Q: The target is a hemerythrin-like domain-containing protein from Betaproteobacteria.

Target sequence: MADPLGSDRQRYKPDRVVRPSDTGRGQMEQTVKFELVEWSPKILVGLPNIDAQHRQLFDLAATFAGDGDQIRVLKSLAMLTEYVKVHLREEEAMMAACHYPGLEDHRQLHSEFRRMLFNLLENAKQMTLDQIADEVKFLINGWFYNHILVADFDYVPSIKAASASVPATPEPRSDG

Starting minibinder sequence: MFDFFNDNFDAYDEKDREERKEMSKKFDEFEEELRKAKDEEEYQEIMKEFANELIDAFKDFLQ

This is the structural model for those sequences.
Amino acid sequence: MADPLGSDRQRYKPDRVVRPSDTGRGQMEQTVKFELVEWSPKILVGLPNIDAQHRQLFDLAATFAGDGDQIRVLKSLAMLTEYVKVHLREEEAMMAACHYPGLEDHRQLHSEFRRMLFNLLENAKQMTLDQIADEVKFLINGWFYNHILVADFDYVPSIKAASASVPATPEPRSDG
Amino acid sequence: MFDFFNDNFDAYDEKDREERKEMSKKFDEFEEELRKAKDEEEYQEIMKEFANELIDAFKDFLQ
């Protein structure tokens, strides 16, 4: 029988050289696996700014090819971390502004993602460029791709409904 | 309605832009130090210092 909380989602873990993320309470305790998928129009949620931010995360992830030098890779990782910080903050602000009822569950998923990315940042100095690239692909092309499909689409109707009802000036309680 | 989020970079607030500028300056300084490194030991020490700077810059990321 299908689980309405989505706990039956397919999970794939590629071979990782860093410790797999631990799922907290309410998530699977086992290593999570995700099929690694490149960006495609299938994940366009229909919010132009969010879609552009998603695309930029995938574009940046694609620059991690296991080649180059340590400096370039650390710069790219810092840039990725900054984009994730701003993107997740923006999504959560949008969900809060429209009173999306799933906001807290969504924040928990984002918290898990933040922990995984920060762990990568902390461990990067002990990793090869190939190991870093593999972890970035797991985080973006695996976990985050799946997160878009199973979670981000769910907030879209609430966001669009709130956008359609916003007047040019603030609406007072009196019917003016 | 299409103007709901017209430019995804407008999501950066002034604090984000300041932090990005500071981080960019640190990268430039770090690259210069690495260029001056005289041996593998000095290179690795500079790399470790840079990695620690990055971790510190993102301390609030988990919040």
């Amino acid at each position: 029988m299908a689980d309405p909380l989505g706990s039956d989602r397919q999970r794939y873990k590629p071979d990782r050289v860093v410790r797999p993320s631990d799922t907290g309470r309410g998530q699977m305790e086992q290593t999570v696996k995700f099929e690694l998928v490149e960006w495609s129009p299938k994940i366009l949620v229909g919010l132009p700014n969010i879609d552009a931010q998603h695309r930029q995360l995938f574009d940046l992830a694609a620059t991690f090819a296991g080649d180059g030098d340590q400096i370039r890779v650390l710069k790219s990782l810092a840039m990725l971390t900054e984009y994730v910080k701003v993107h997740l903050r923006e999504e959560e602000a949008m969900m809060a502004a429209c009173h999306y009822p799933g906001l807290e569950d969504h924040r928990q998923l984002h918290s898990e993602f933040r922990r995984m990315l920060f762990n990568l940042l902390e461990n990067a100095k002990q990793m090869t460029l190939d190991q870093i690239a593999d972890e970035v692909k797991f985080l973006i092309n695996g976990w985050f791709y799946n997160h878009i499909l199973v979670a981000d689409f769910d907030y879209v109707p609430s966001i669009k409904a709130a956008s359609a009802s916003v007047p040019a000036t603030p609406e007072p309680r009196s019917d003016g | 309605m299409f103007d709901f989020f017209n430019d995804n970079f407008d999501a950066y607030d002034e604090k984000d832009r300041e932090e990005r500028k500071e981080m960019s300056k640190k990268f430039d300084e770090f690259e210069e130090e690495l260029r001056k490194a005289k041996d593998e030991e000095e290179y690795q020490e500079i790399m470790k210092e840079f990695a620690n700077e990055l971790i510190d810059a993102f301390k609030d990321f988990l919040q």

A: All the structures and outcomes here are computed, and none comes from an experiment.

Q: What does M47N do, in the binder's second helix?

A: Computed binding goes up. Met47 lies against the target's Gln70 and Ile71, whereas Asn47 gives up Ile71 and hydrogen-bonds to Gln70. A short amide plausibly suits this polar neighbour, though the binder also shifts, bringing its Phe9 against the target's His87 and Glu90. M47N joins the parent sequence, the best design so far, against which each new variant is judged.

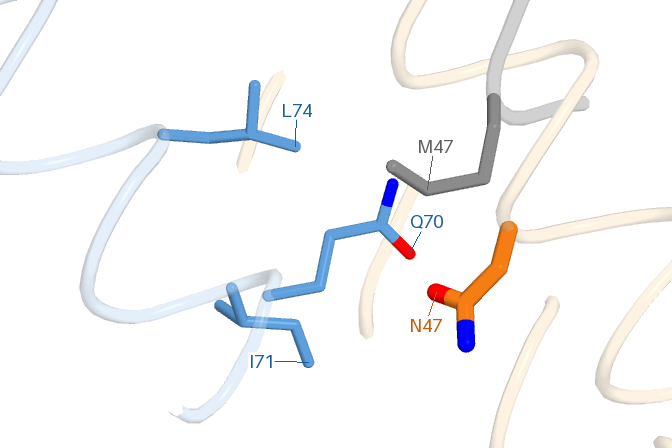
M47N beside the target's Gln70, Ile71 and Leu74, with the old side chain gray, the new one orange and target residues blue. Here and below, any dashes link polar atoms that lie close in one sampled model; the description keeps to bonds found in a majority of the models.

Q: What about F4E, F5Y and L54N together?

A: Computed binding falls sharply, and the complex has no reliable predicted arrangement. In the parent, Phe4 and Phe5 of the opening loop cover a target patch that includes Met79 and Tyr83, while Leu54 in the second helix only grazes the target's Leu74. More polar side chains may disrupt that patch or the binder's own core, but no single replacement can be blamed.

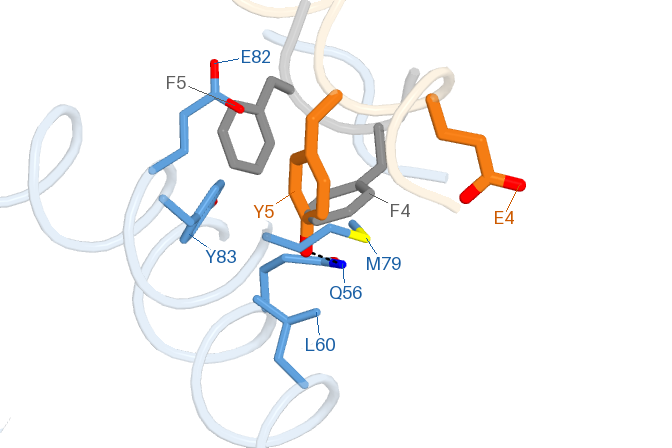
F4E and F5Y with the target's Gln56, Leu60, Met79, Glu82 and Tyr83.

Q: And Y43W, in the second helix?

A: Computed binding holds level. Tyr43 just brushes the target's Ile71, and the larger tryptophan finds no lasting partner. The parent keeps its tyrosine.

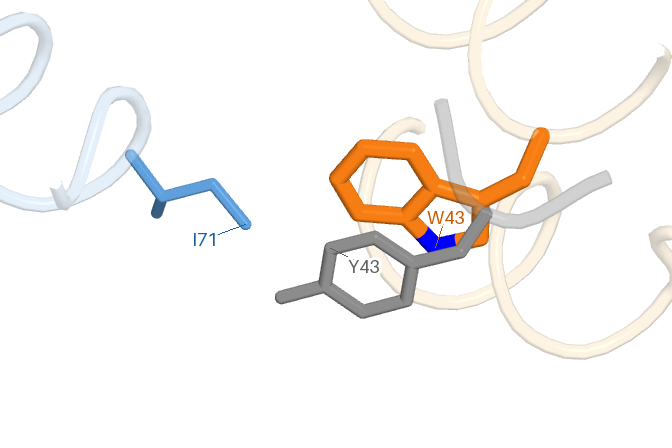
Y43W near the target's Ile71.

Q: How does K21Q fare, in the first helix?

A: It leaves computed binding about where it was. Neither lysine nor glutamine makes steady contact with the target, so the charge here seems to matter little. Lys21 stays.

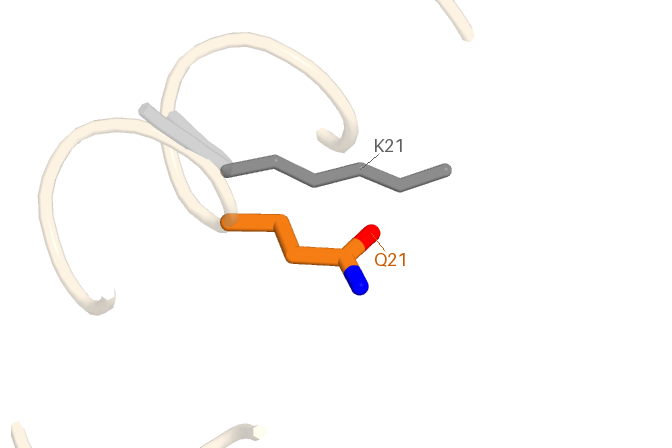
K21Q, with no target residue near enough to draw.

Q: What happens with F4P?

A: Computed binding is essentially unchanged. Phe4 rests on the target's Gln56, Leu60, Met79 and Tyr83, and proline keeps none of those contacts. The binder's Phe9 also leaves the target's His87 and Glu90. These loop contacts appear dispensable, but with nothing gained the replacement is dropped.

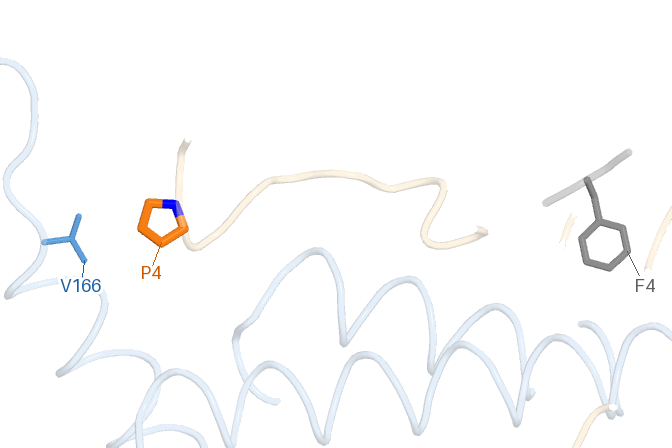
F4P with the target's Val166, the old binder overlaid on the new pose.

Q: What of I55W, in the second helix?

A: Down goes computed binding, by a wide margin. Ile55 nestles among the target's Leu74, Leu121, Ala124 and Lys125, and with tryptophan the binder has no dependable placement. The large, rigid ring is probably too much for a space that isoleucine already fills.

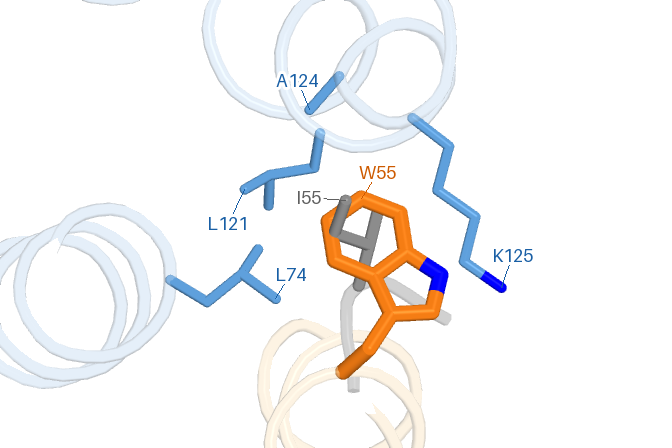
I55W among the target's Leu74, Leu121, Ala124 and Lys125.

Q: What does F4Y do?

A: Computed binding stays about the same. Tyrosine keeps the target's Gln56 but loses Leu60, Met79 and Tyr83. As with proline, giving up these contacts costs little, and the parent retains Phe4.

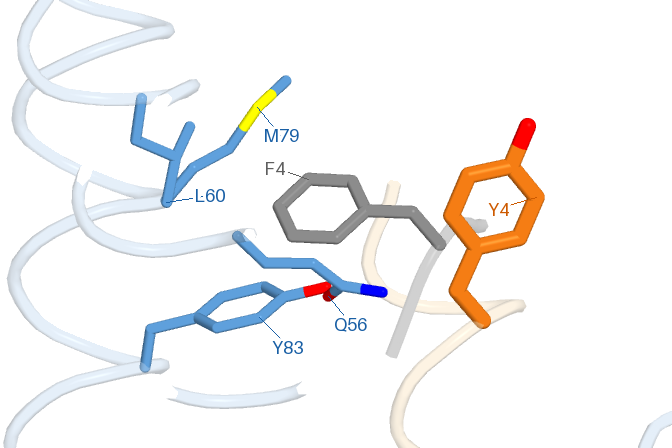
F4Y with the target's Gln56, Leu60, Met79 and Tyr83.

Q: And Q63N, at the binder's C-terminus?

A: There is no real change in computed binding. Gln63 only skims the target's Phe118, and the shorter asparagine has no consistent contact, so little is at stake. Gln63 remains.

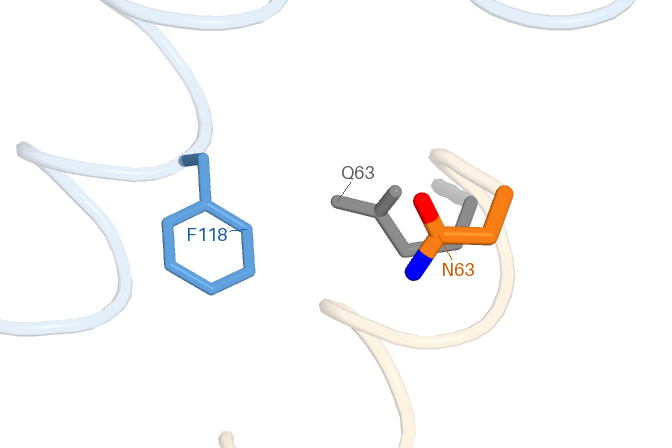
Q63N near the target's Phe118.

Q: How about F58Q, in the second helix?

A: Computed binding goes down steeply, and no trustworthy pose emerges. Phe58 sits in a largely hydrophobic hollow formed by the target's Leu74, Leu77, Ala78, Thr81 and Leu121. Glutamine would bury an amide with few hydrogen-bond partners, which likely explains the loss.

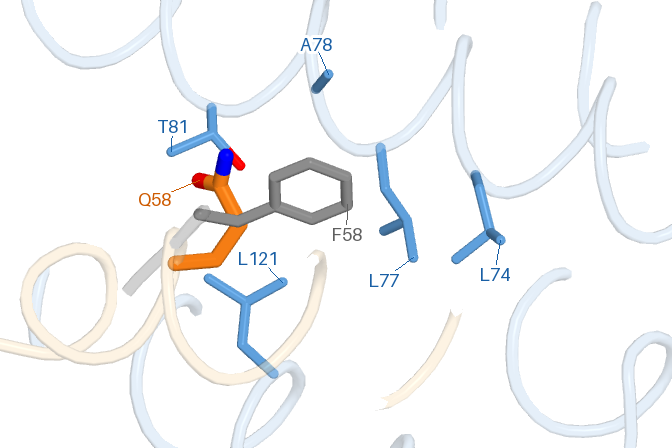
F58Q overlaid on the parent's pose, with the target's Leu74, Leu77, Ala78, Thr81 and Leu121.

Q: What comes of combining E19M, E31Q and F61R?

A: Computed binding goes down. In the first helix, Glu19 and Glu31 form salt bridges with the target's Lys85 and Lys75, respectively. Both vanish, leaving Met19 against the target's Glu82 and Gln31 against its Ile71. Near the end of the second helix, Phe61 lies on the target's Thr81 and Glu82, while Arg61 keeps Glu82 and makes a backbone hydrogen bond to Lys85. Poorer charge pairing is a reasonable explanation, although the effects cannot be separated. None is kept.

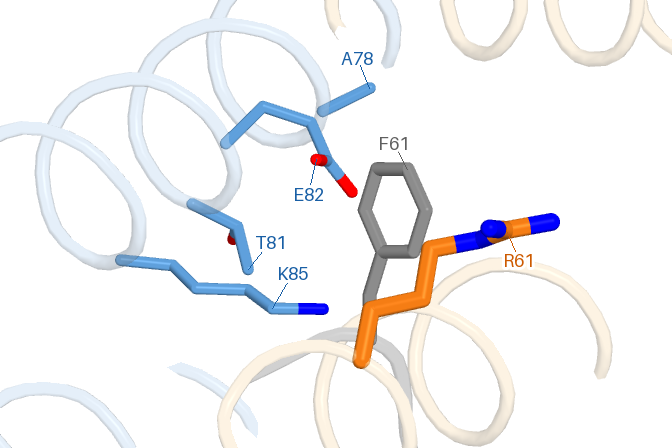
F61R with the target's Ala78, Thr81, Glu82 and Lys85.

Q: And Y12F, K59G and F61I together?

A: A large drop in computed binding follows, with no credible model of the complex. Phenylalanine lacks the hydroxyl of loop residue Tyr12, which hydrogen-bonds to the target's Glu82. Glycine removes a lysine that lies along the target's Phe118 and Leu121 and pairs with its Glu122, and it may also loosen the helix. Isoleucine replaces the ring resting on the target's Thr81 and Glu82. Any of these could contribute.

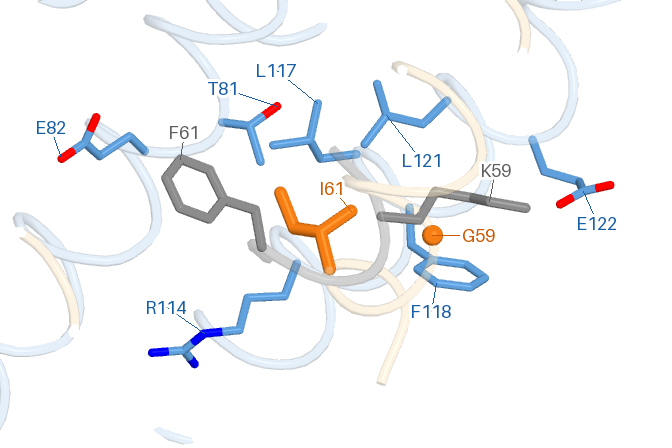
K59G and F61I overlaid on the parent's pose, with the target's Thr81, Glu82, Arg114, Leu117, Phe118, Leu121 and Glu122.

Q: What does A51F do, in the second helix?

A: This replacement sends computed binding up. Ala51 reaches only the target's Leu74, while Phe51 also meets Gln70, Ala124, Lys125 and Ile132. The ring seems to fill space that alanine leaves empty, burying more nonpolar surface. Nearby, the binder's Asn47 gains a backbone hydrogen bond to the target's Gln70. The parent sequence now carries M47N and A51F.

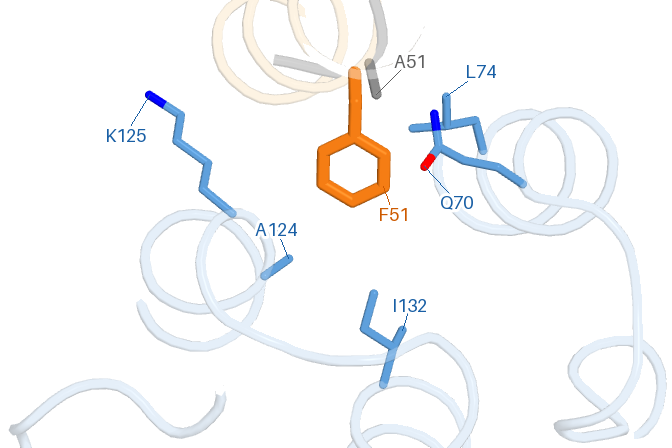
A51F with the target's Gln70, Leu74, Ala124, Lys125 and Ile132.

Q: What about I55T?

A: Computed binding goes far down. Ile55 contacts the target's Leu74, Leu121 and Lys125, but the binder shifts and Thr55 ends up by Phe118 and Glu122. Threonine is branched like isoleucine, yet smaller and polar. Taken with the tryptophan result, this suggests that the site needs a hydrophobic side chain of about isoleucine's size.

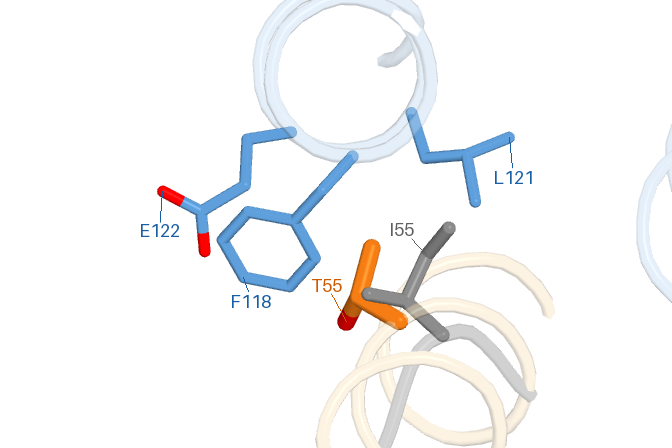
I55T with the target's Phe118, Leu121 and Glu122, the old binder overlaid on the new pose.

Q: How do Y12F, N52D and F61Y fare as a set?

A: They bring computed binding down substantially. Phe12 loses tyrosine's hydrogen bond to the target's Glu82 and lies against Glu90 instead. Asp52, in the second helix, touches the target's Lys125 as Asn52 does, without forming a salt bridge. Tyr61 stays on the target's Thr81 and Glu82 and leans on Lys85, but lacks the parent's backbone hydrogen bond to it. Lost hydrogen bonds may matter, though this variant cannot single out a cause. The parent stands.

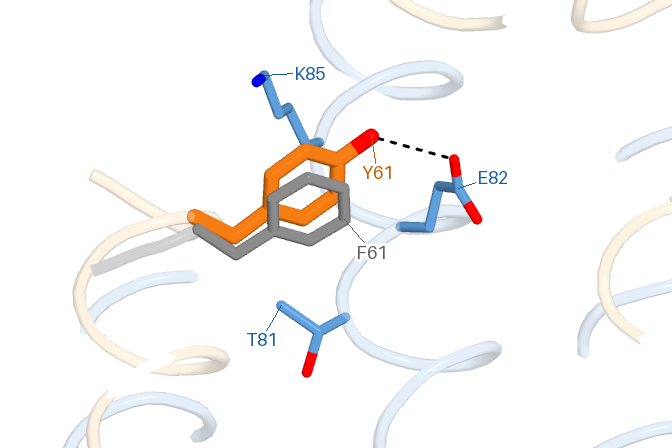
F61Y with the target's Thr81, Glu82 and Lys85.

Q: What about F9K, F30Y and F58L together?

A: Computed binding rises. In the opening loop, Lys9 abandons phenylalanine's contacts with the target's Gln53, Tyr83, Val86, His87 and Glu90. In the first helix, Tyr30 keeps the target's Ile71, loses Leu74 and adds a hydrogen bond to Gln70. Leu58 also lets go of Leu74 but stays against the target's Leu77, Ala78 and Leu121, preserving the nonpolar character that glutamine lacks. Elsewhere, the binder's Asp13 gains a salt bridge to the target's Arg89, and its Asp10 no longer sits near the like-charged Glu90. The credit belongs to the set, and all three enter the parent sequence.

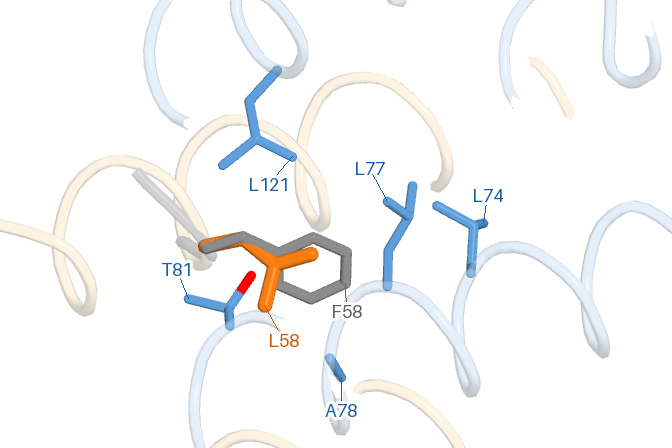
F58L with the target's Leu74, Leu77, Ala78, Thr81 and Leu121.

Q: And F61Y alone?

A: Computed binding declines. Tyr61 keeps Phe61's backbone hydrogen bond to the target's Lys85 and adds packing against Thr81, Glu82 and Lys85. Meanwhile, the binder's Tyr12 loses the target's Glu82, and its Asp13 loses the salt bridge to Arg89. The local contacts do not explain the decline, though the disturbed loop might. Phe61 stays.

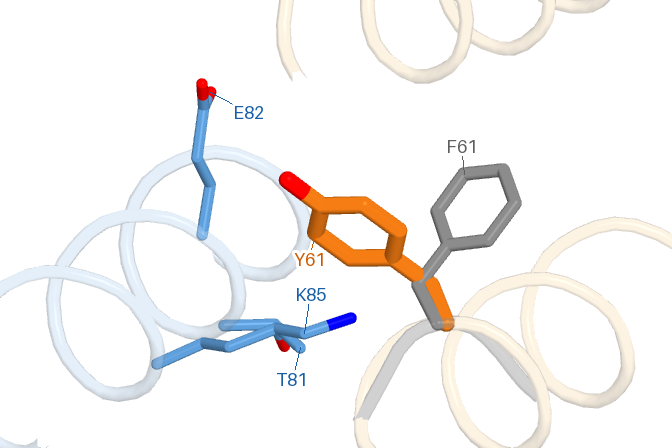
F61Y beside the target's Thr81, Glu82 and Lys85.

Q: Which design comes out best overall?

A: It is the one carrying F9K, F30Y, M47N, A51F and F58L. Its computed binding is far above that of the start, and its interface is predicted with confidence.

Final sequence: MFDFFNDNKDAYDEKDREERKEMSKKFDEYEEELRKAKDEEEYQEINKEFFNELIDALKDFLQ

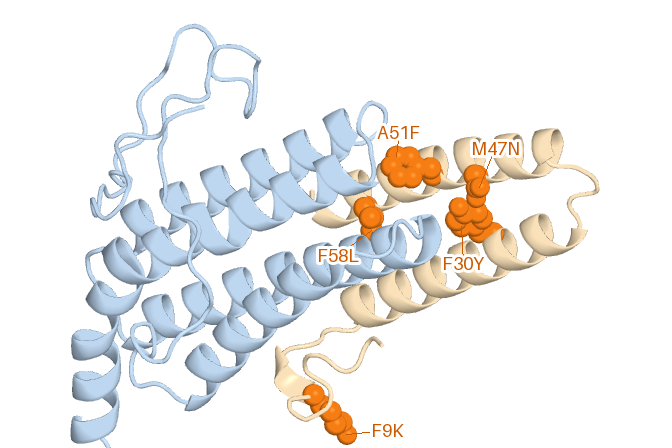
The final complex, with the target pale blue, the binder pale orange and side chains that differ from the start as orange spheres.

Q: What does this target want from a binder?

A: The predictions favor a hydrophobic face on the binder's second helix, fitted to the target's Leu74, Leu77, Ala78, Leu121 and Ile132. That means a large ring at binder position 51, isoleucine at 55 and a nonpolar residue such as leucine or phenylalanine at 58. At the edge, they favor hydrogen-bond partners for the target's Gln70, namely Asn47 and possibly Tyr30.

Around this core, the best model pairs the binder's Asp13 and Asp16 with the target's Arg89, Glu19 with Lys85, Glu31 with Lys75 and Lys59 with Glu122, though none of these is tested alone. Binder positions 4, 21, 43 and 63 tolerate the single replacements tried. The predictions argue against extra bulk at 55, polar side chains at 55 or 58, and tyrosine in place of Phe61, even though it touches more of the target.